A phenylalanine on one of the target's helices stands out at this site, flanked by charged helical residues and lying near a group of β-strands. The target is a DUF1311 domain-containing protein from Rhizobium lusitanum, and the binder was a 93-residue, strand-rich minibinder. All structures and binding effects described here were computed, and none was measured.

Target sequence: MMSSLYAAAVKEVDAGKIKQQQQRWLKSLQSCTDAACVRQAYDDQIGFLMTTKGGRRVSTNLTTENTDGNEGDLSIFGPIDGLAAVSVASTFVGPGGADAGDVNADNVSGVIPLKDGHGKLSADNCSIGFDRLNAQTWRVSQSGACQFANGVTMQGIYRRQ

Starting binder: RRILLRVINFHYREDGDRPRLEAVRIRYRDDDDDVELFVMIDDDDDVDVDTNGDEVEFELDDDGILTVTVDGVTFTFDFDPETGHLRIRVSRN

In silico complex, binder last:
Amino acid sequence: MMSSLYAAAVKEVDAGKIKQQQQRWLKSLQSCTDAACVRQAYDDQIGFLMTTKGGRRVSTNLTTENTDGNEGDLSIFGPIDGLAAVSVASTFVGPGGADAGDVNADNVSGVIPLKDGHGKLSADNCSIGFDRLNAQTWRVSQSGACQFANGVTMQGIYRRQ
Amino acid sequence: RRILLRVINFHYREDGDRPRLEAVRIRYRDDDDDVELFVMIDDDDDVDVDTNGDEVEFELDDDGILTVTVDGVTFTFDFDPETGHLRIRVSRN
Repeated sequence: MMSSLYAAAVKEVDAGKIKQQQQRWLKSLQSCTDAACVRQAYDDQIGFLMTTKGGRRVSTNLTTENTDGNEGDLSIFGPIDGLAAVSVASTFVGPGGADAGDVNADNVSGVIPLKDGHGKLSADNCSIGFDRLNAQTWRVSQSGACQFANGVTMQGIYRRQ
Repeated sequence: RRILLRVINFHYREDGDRPRLEAVRIRYRDDDDDVELFVMIDDDDDVDVDTNGDEVEFELDDDGILTVTVDGVTFTFDFDPETGHLRIRVSRN
């Protein structure tokens, strides 16, 4: 999963910066003391690689607009051997507007089992569900205490661009 | 008032005792502009900007606030290291 995303990411502009970031990430794993730390570090790095131009090019990218004041972006790479890389981010523009800085954003990413278009990304008290509704449309659901920035939710119907 | 502002993603890394912004990708569209912006910040605070715009200016200040101007549209990214949340201001000259 990561090797395929890395290969896609370094085929575009900024390959040198991406290679340096990957090397820093590899060194950061030496600070991990357990498997949970390593899993989280891998999930975070997957999200970074999926954000690059090359990573987005090899992924399925979907958006949702005007869902409870949130603008969402979902990326899915795979599945490969029953695993998918997912990255979802949402932006909430509050009543004060973007010119007053009333904009909050948050994100979550990772590698999840994806079976028949169904998967879940779980972290502590937060669960994000991913369900394919058809070839062009996915439902993202959110449950638990996700502690996203004020007004931010990942839930919604995301459509392919 | 037909404004689209979408954070496609952002990332941060540990830097000493607290996280620092490492990358952000956004899409911004209003009646006059359609901006795609990807920013990376390395360990030396060197900023790399990839955008569909022609005129680009940027500044990273001592408090870690990143300002990027693309074709007259100014984006201010204020990453909160205590929460991991990203706040954004958009202004036009």

The first design combined F10I and M40Q. Binder Phe10, in strand 1, had packed against target Ala105, Asp106 and Asn107, and Met40, in strand 3, against target Lys17, Ile18 and Phe48. Predicted binding was essentially unaffected. Ile10 kept those neighbours and a backbone hydrogen bond to Asn107, suggesting that the ring was dispensable, while Gln40 retained only Phe48. The start remained the running best.

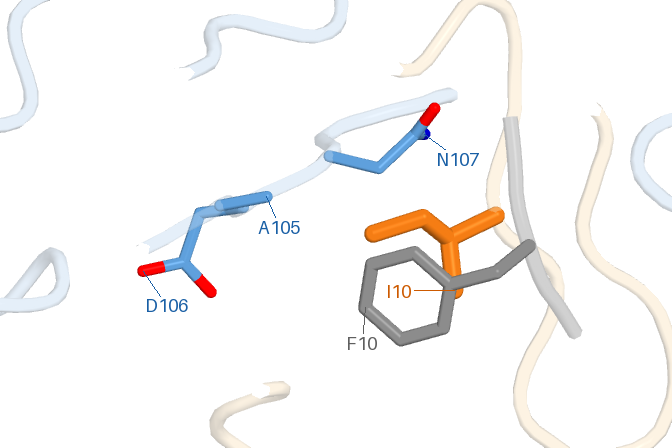
F10I beside target Ala105, Asp106 and Asn107, with the old side chain gray, the new one orange and target residues blue. Here and below, any dashes link polar atoms that lie close in one sampled model; the text goes by what most predictions agree on, which may be fewer bonds.

L5N and D48S altered binder Leu5, which lay against target Val103, and Asp48, which touched target Lys17 close to the like-charged Asp14. With both in place, the modelled target was engaged as well as by the running best. Asn5 made a backbone hydrogen bond to Glu71, and Ser48 still touched Lys17. Relief of repulsion may have offset the lost hydrophobic contact.

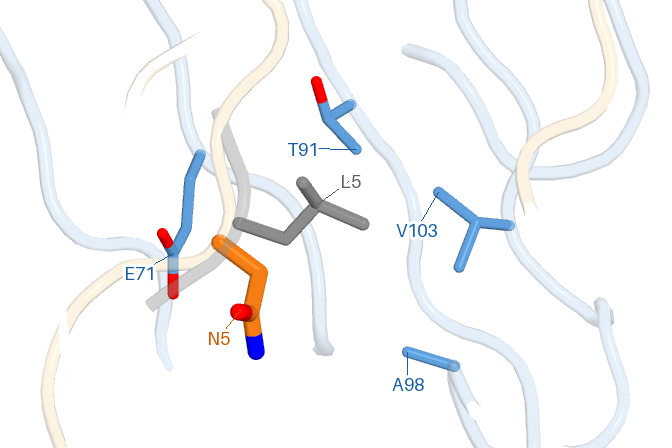
L5N with target Glu71, Thr91, Ala98 and Val103.

F10L came with F38P, which replaced a strand 3 ring resting on target Thr51. Computed binding was flat against the running best. Binder Pro38 made no lasting contact, and Leu10 kept only target Asn107 from Phe10's neighbours. Its backbone hydrogen bond survived and probably mattered more than side-chain shape.

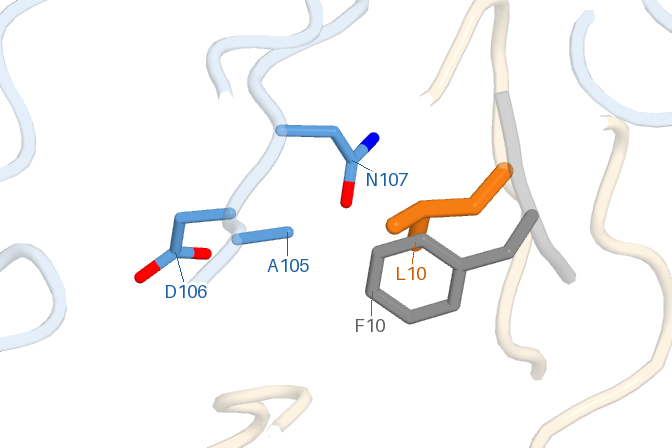
F10L with target Ala105, Asp106 and Asn107.

L5Q and R6N changed binder Leu5, on target Val103, and Arg6, which touched target Thr63 and Asp73 and formed a salt bridge with Glu71. The pair appeared to have no effect on predicted binding. Both new amides merely grazed Glu71, and binder Val7 lost its backbone hydrogen bond to target Thr91. The contacts did not explain this tolerance.

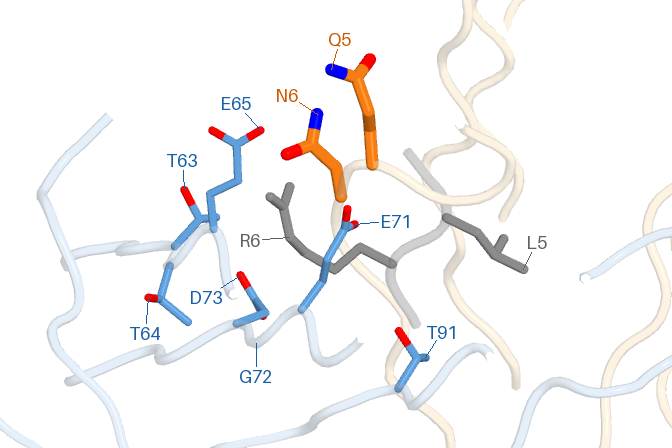
L5Q and R6N with target Thr63, Glu71, Asp73 and Thr91.

R6K, at that same arginine, was examined with R89H. Binder Arg89, in strand 8, had hydrogen-bonded to the backbone of target Asp99 and Ala100. Predicted binding was diminished. Lys6 formed a salt bridge with Asp73 and a hydrogen bond to Thr63, while His89 kept only the bond to Asp99. Since Asn6 had been tolerated with fewer contacts, the cause was unclear.

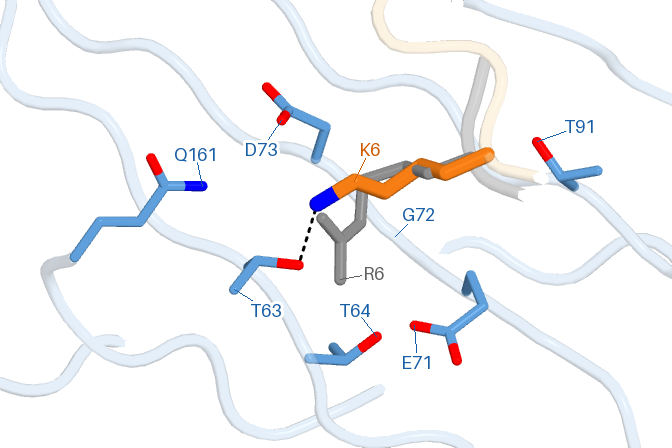
R6K with target Thr63, Glu71 and Asp73.

L4E and V7I replaced binder Leu4, against target Glu71, and Val7, against target Thr91 and Ala105. The model had the target engaged about as well as by the running best. Ile7, also β-branched and suited to a strand, kept Val7's contacts. Glu4 put like charges together at no evident net cost.

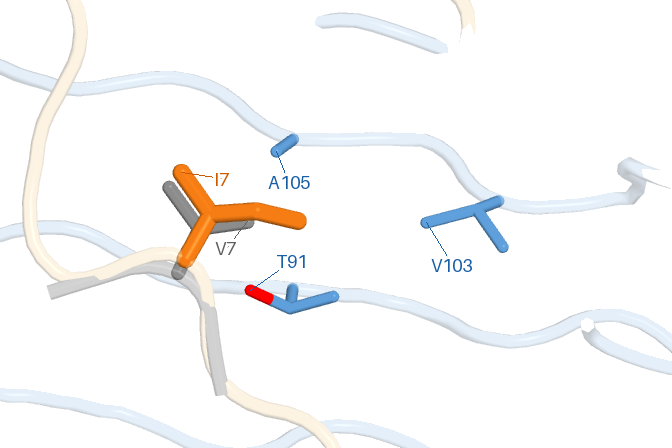
V7I with target Thr91, Val103 and Ala105.

R29F changed a binder residue with no stable target contact, and M40A shortened the methionine lying across target Lys17, Ile18 and Phe48. Computed binding was down against the running best. Neither new residue held on to the target. The tolerated Gln40 had still reached Phe48, so losing that contact was a plausible cause, although Phe29 could have contributed.

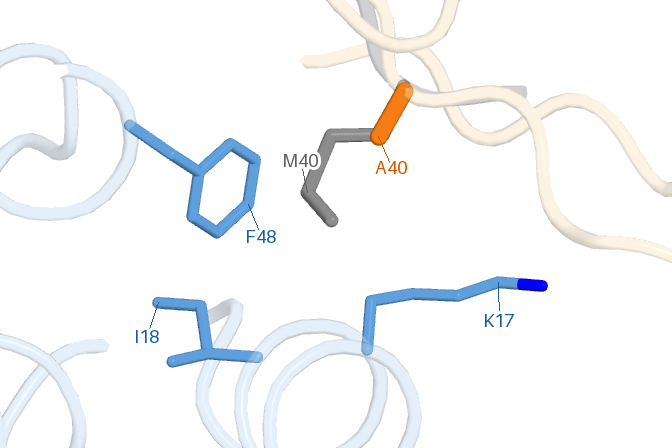
M40A with target Lys17, Ile18 and Phe48.

I8V trimmed binder Ile8, which packed against target Arg56 and Asp73, and R89E reversed the charge beside target Asp99 and Ala100. Together they appeared to leave predicted binding unchanged. Val8 kept both neighbours, while Glu89 touched only target Gly101, implying that Arg89's hydrogen bonds were not essential.

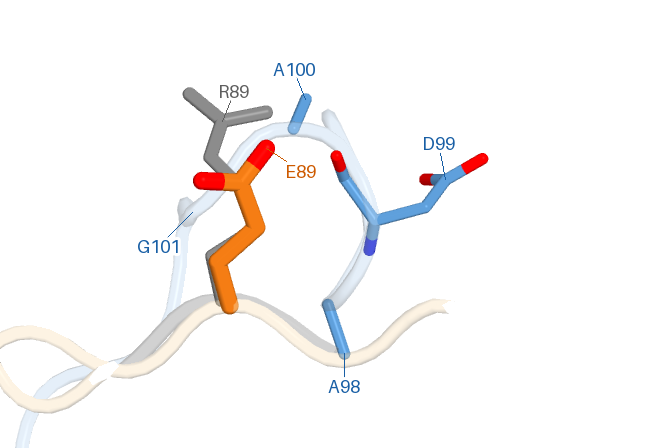
R89E with target Ala98, Asp99, Ala100 and Gly101.

I8Q, again beside target Arg56 and Asp73, was paired with D42Y, which replaced a binder aspartate salt-bridged to target Lys17. Modelled binding was unaffected. Gln8 kept both contacts, perhaps because a polar side chain is at ease between charged neighbours. Tyr42 packed against Lys17, possibly compensating for the salt bridge.

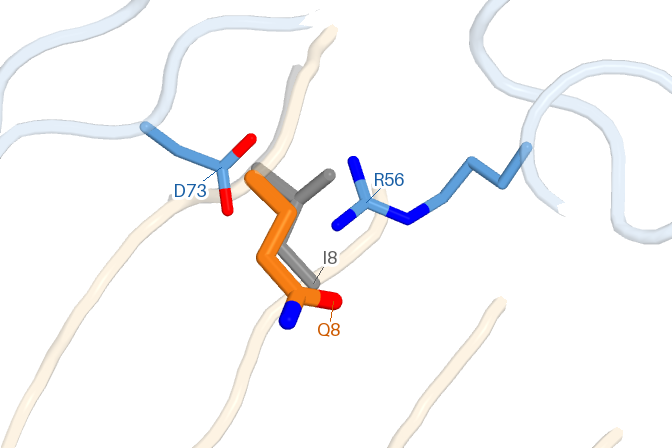
I8Q with target Arg56 and Asp73.

Y12K and V39S changed residues in binder strands 1 and 3 that had no steady hold on the target. With them, the target was predicted to be engaged better than by the running best, and both were carried forward. Neither new residue contacted it either. Elsewhere, binder Asp48 and Arg89 gained salt bridges to target Lys17 and Asp102, and Arg6 moved its bridge from target Glu71 to Asp73. The benefit was presumably indirect.

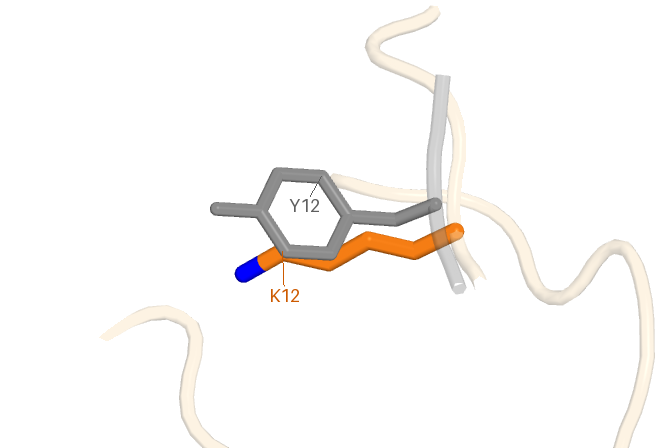
Y12K, with no target residue near enough to be drawn.

L5R and V90I altered binder Leu5, now against target Ala98 and Val103, and Val90, which grazed target Ala98 and Asp99. Computed binding fell below the running best. The binder shifted: Arg5 hardly reached target Glu71, Ile90 made backbone bonds with Ala98 and Asp99, and binder Val7 lost its bond to target Thr91. Smaller polar residues had been tolerated at position 5, so arginine's size or charge may have hurt, though neither mutation was isolated.

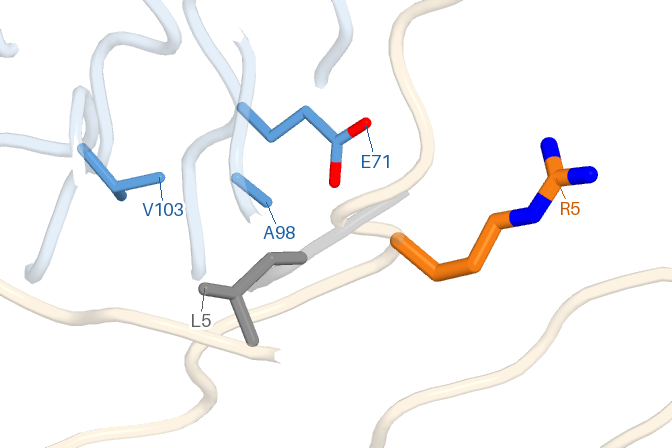
L5R with target Glu71, Ala98 and Val103.

R13S removed a binder arginine touching the like-charged target Arg24, and A23R enlarged a strand 2 alanine resting on target Phe48. The pair appeared to impair predicted binding severely. Ser13 left the interface, Arg23 still met Phe48, and binder Asn9 lost hydrogen bonds to target Thr51 and Ser87. Removing repulsion should help, so crowding at Phe48 was the likelier explanation.

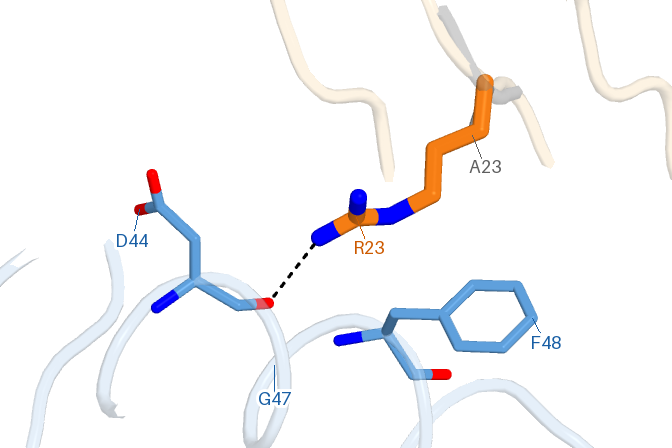
A23R with target Asp44, Gly47 and Phe48, the old binder laid onto the new pose.

I8W and D42N were examined at binder Ile8, against target Arg56 and Asp73, and Asp42, salt-bridged to target Lys17. Predicted binding was greatly diminished. Trp8 additionally touched target Thr51, while Asn42 only brushed target Gln20 and Arg24. Valine and glutamine had fitted at position 8, so the indole may have been too bulky. However, Asn42 also abandoned Lys17, which Tyr42 had not.

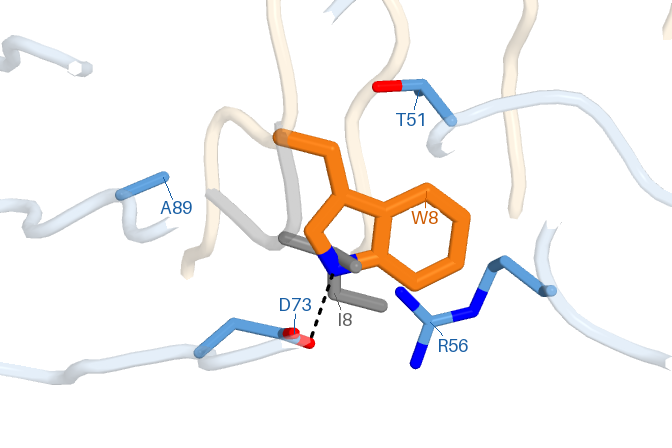
I8W with target Thr51, Arg56, Asp73 and Ala89.

N9G removed the binder side chain that hydrogen-bonded to target Thr51, Ser87 and Asn107, while Y28F changed a residue with no steady target contact. The modelled target was engaged better than by the running best, and both mutations were kept. Gly9 made only glancing contacts, Phe28 had no lasting ones, and binder Arg6 gained packing against target Gly72 and Asp73. Glycine may have let strand 1 settle without burying a polar group, but Phe28 could share the credit.

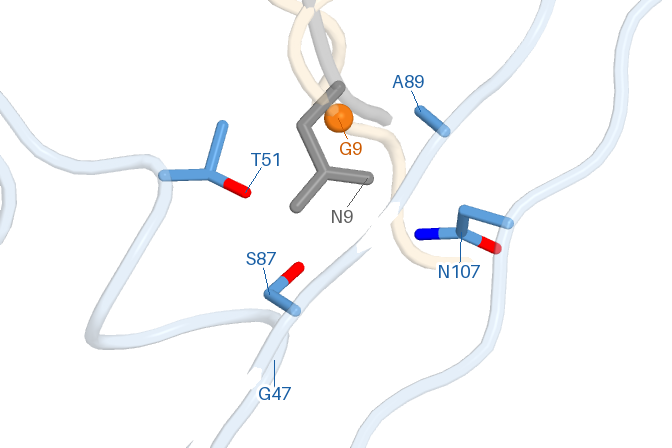
N9G with target Gly47, Thr51, Ser87, Ala89 and Asn107.

F10M and E22T replaced binder Phe10, on target Asp106 and Asn107, and Glu22, which hydrogen-bonded to target Gln21 and formed a salt bridge with Arg24. Computed binding was level with the running best. Met10 preserved the packing and backbone bond, whereas Thr22 only skimmed target Phe48. New bonds from binder Ile8 to target Arg56 and binder His11 to target Asp44 may have compensated.

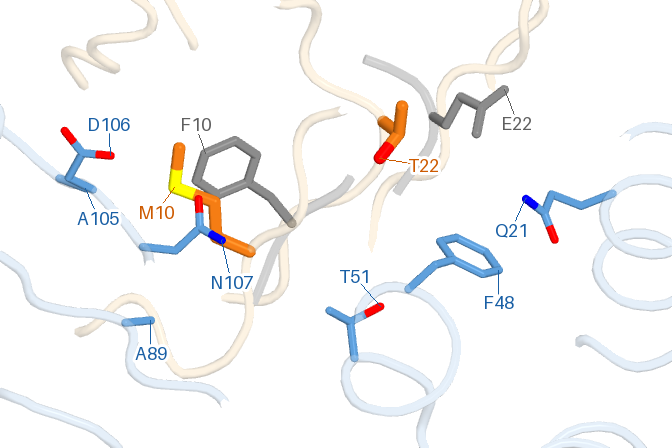
F10M and E22T with target Gln21, Phe48, Asp106 and Asn107.

The best design overall carried N9G, Y12K, Y28F and V39S. It was predicted to bind far better than the start, with a confidently modelled interface.

Final binder: RRILLRVIGFHKREDGDRPRLEAVRIRFRDDDDDVELFSMIDDDDDVDVDTNGDEVEFELDDDGILTVTVDGVTFTFDFDPETGHLRIRVSRN

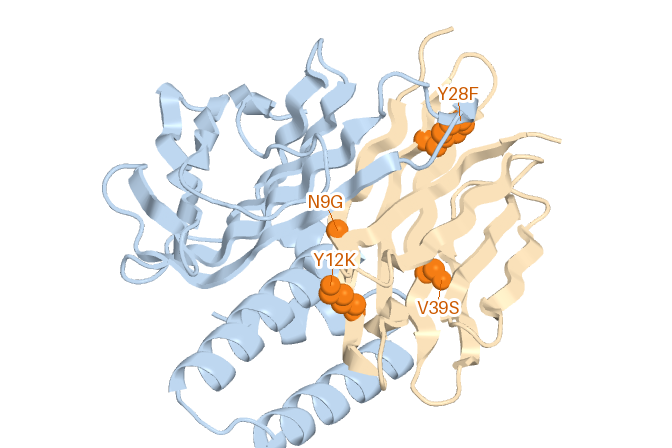
The final complex, with the target pale blue, the binder pale orange and side chains that differ from the start as orange spheres.

The predictions favored a binder holding the target's strands through backbone hydrogen bonds, from binder positions 7, 10, 86 and 88 to target Thr91, Asn107, Ala105 and Val103. Valine or isoleucine suited position 7, and several sizeable hydrophobic residues suited 10. Around target Phe48, they favored a small residue at binder position 23 and one long enough to reach the ring at 40. The best design also had glycine at 9, a medium-sized side chain at 8, acidic residues facing target Lys17 and Arg24, and arginines facing target Asp73 and Asp102, although several salt bridges seemed replaceable.

The predictions most disfavored designs with tryptophan at binder position 8 or arginine at 23, followed by those with alanine at 40, arginine at 5 or lysine at 6. Every mutation came with a partner, so these preferences remain inferences.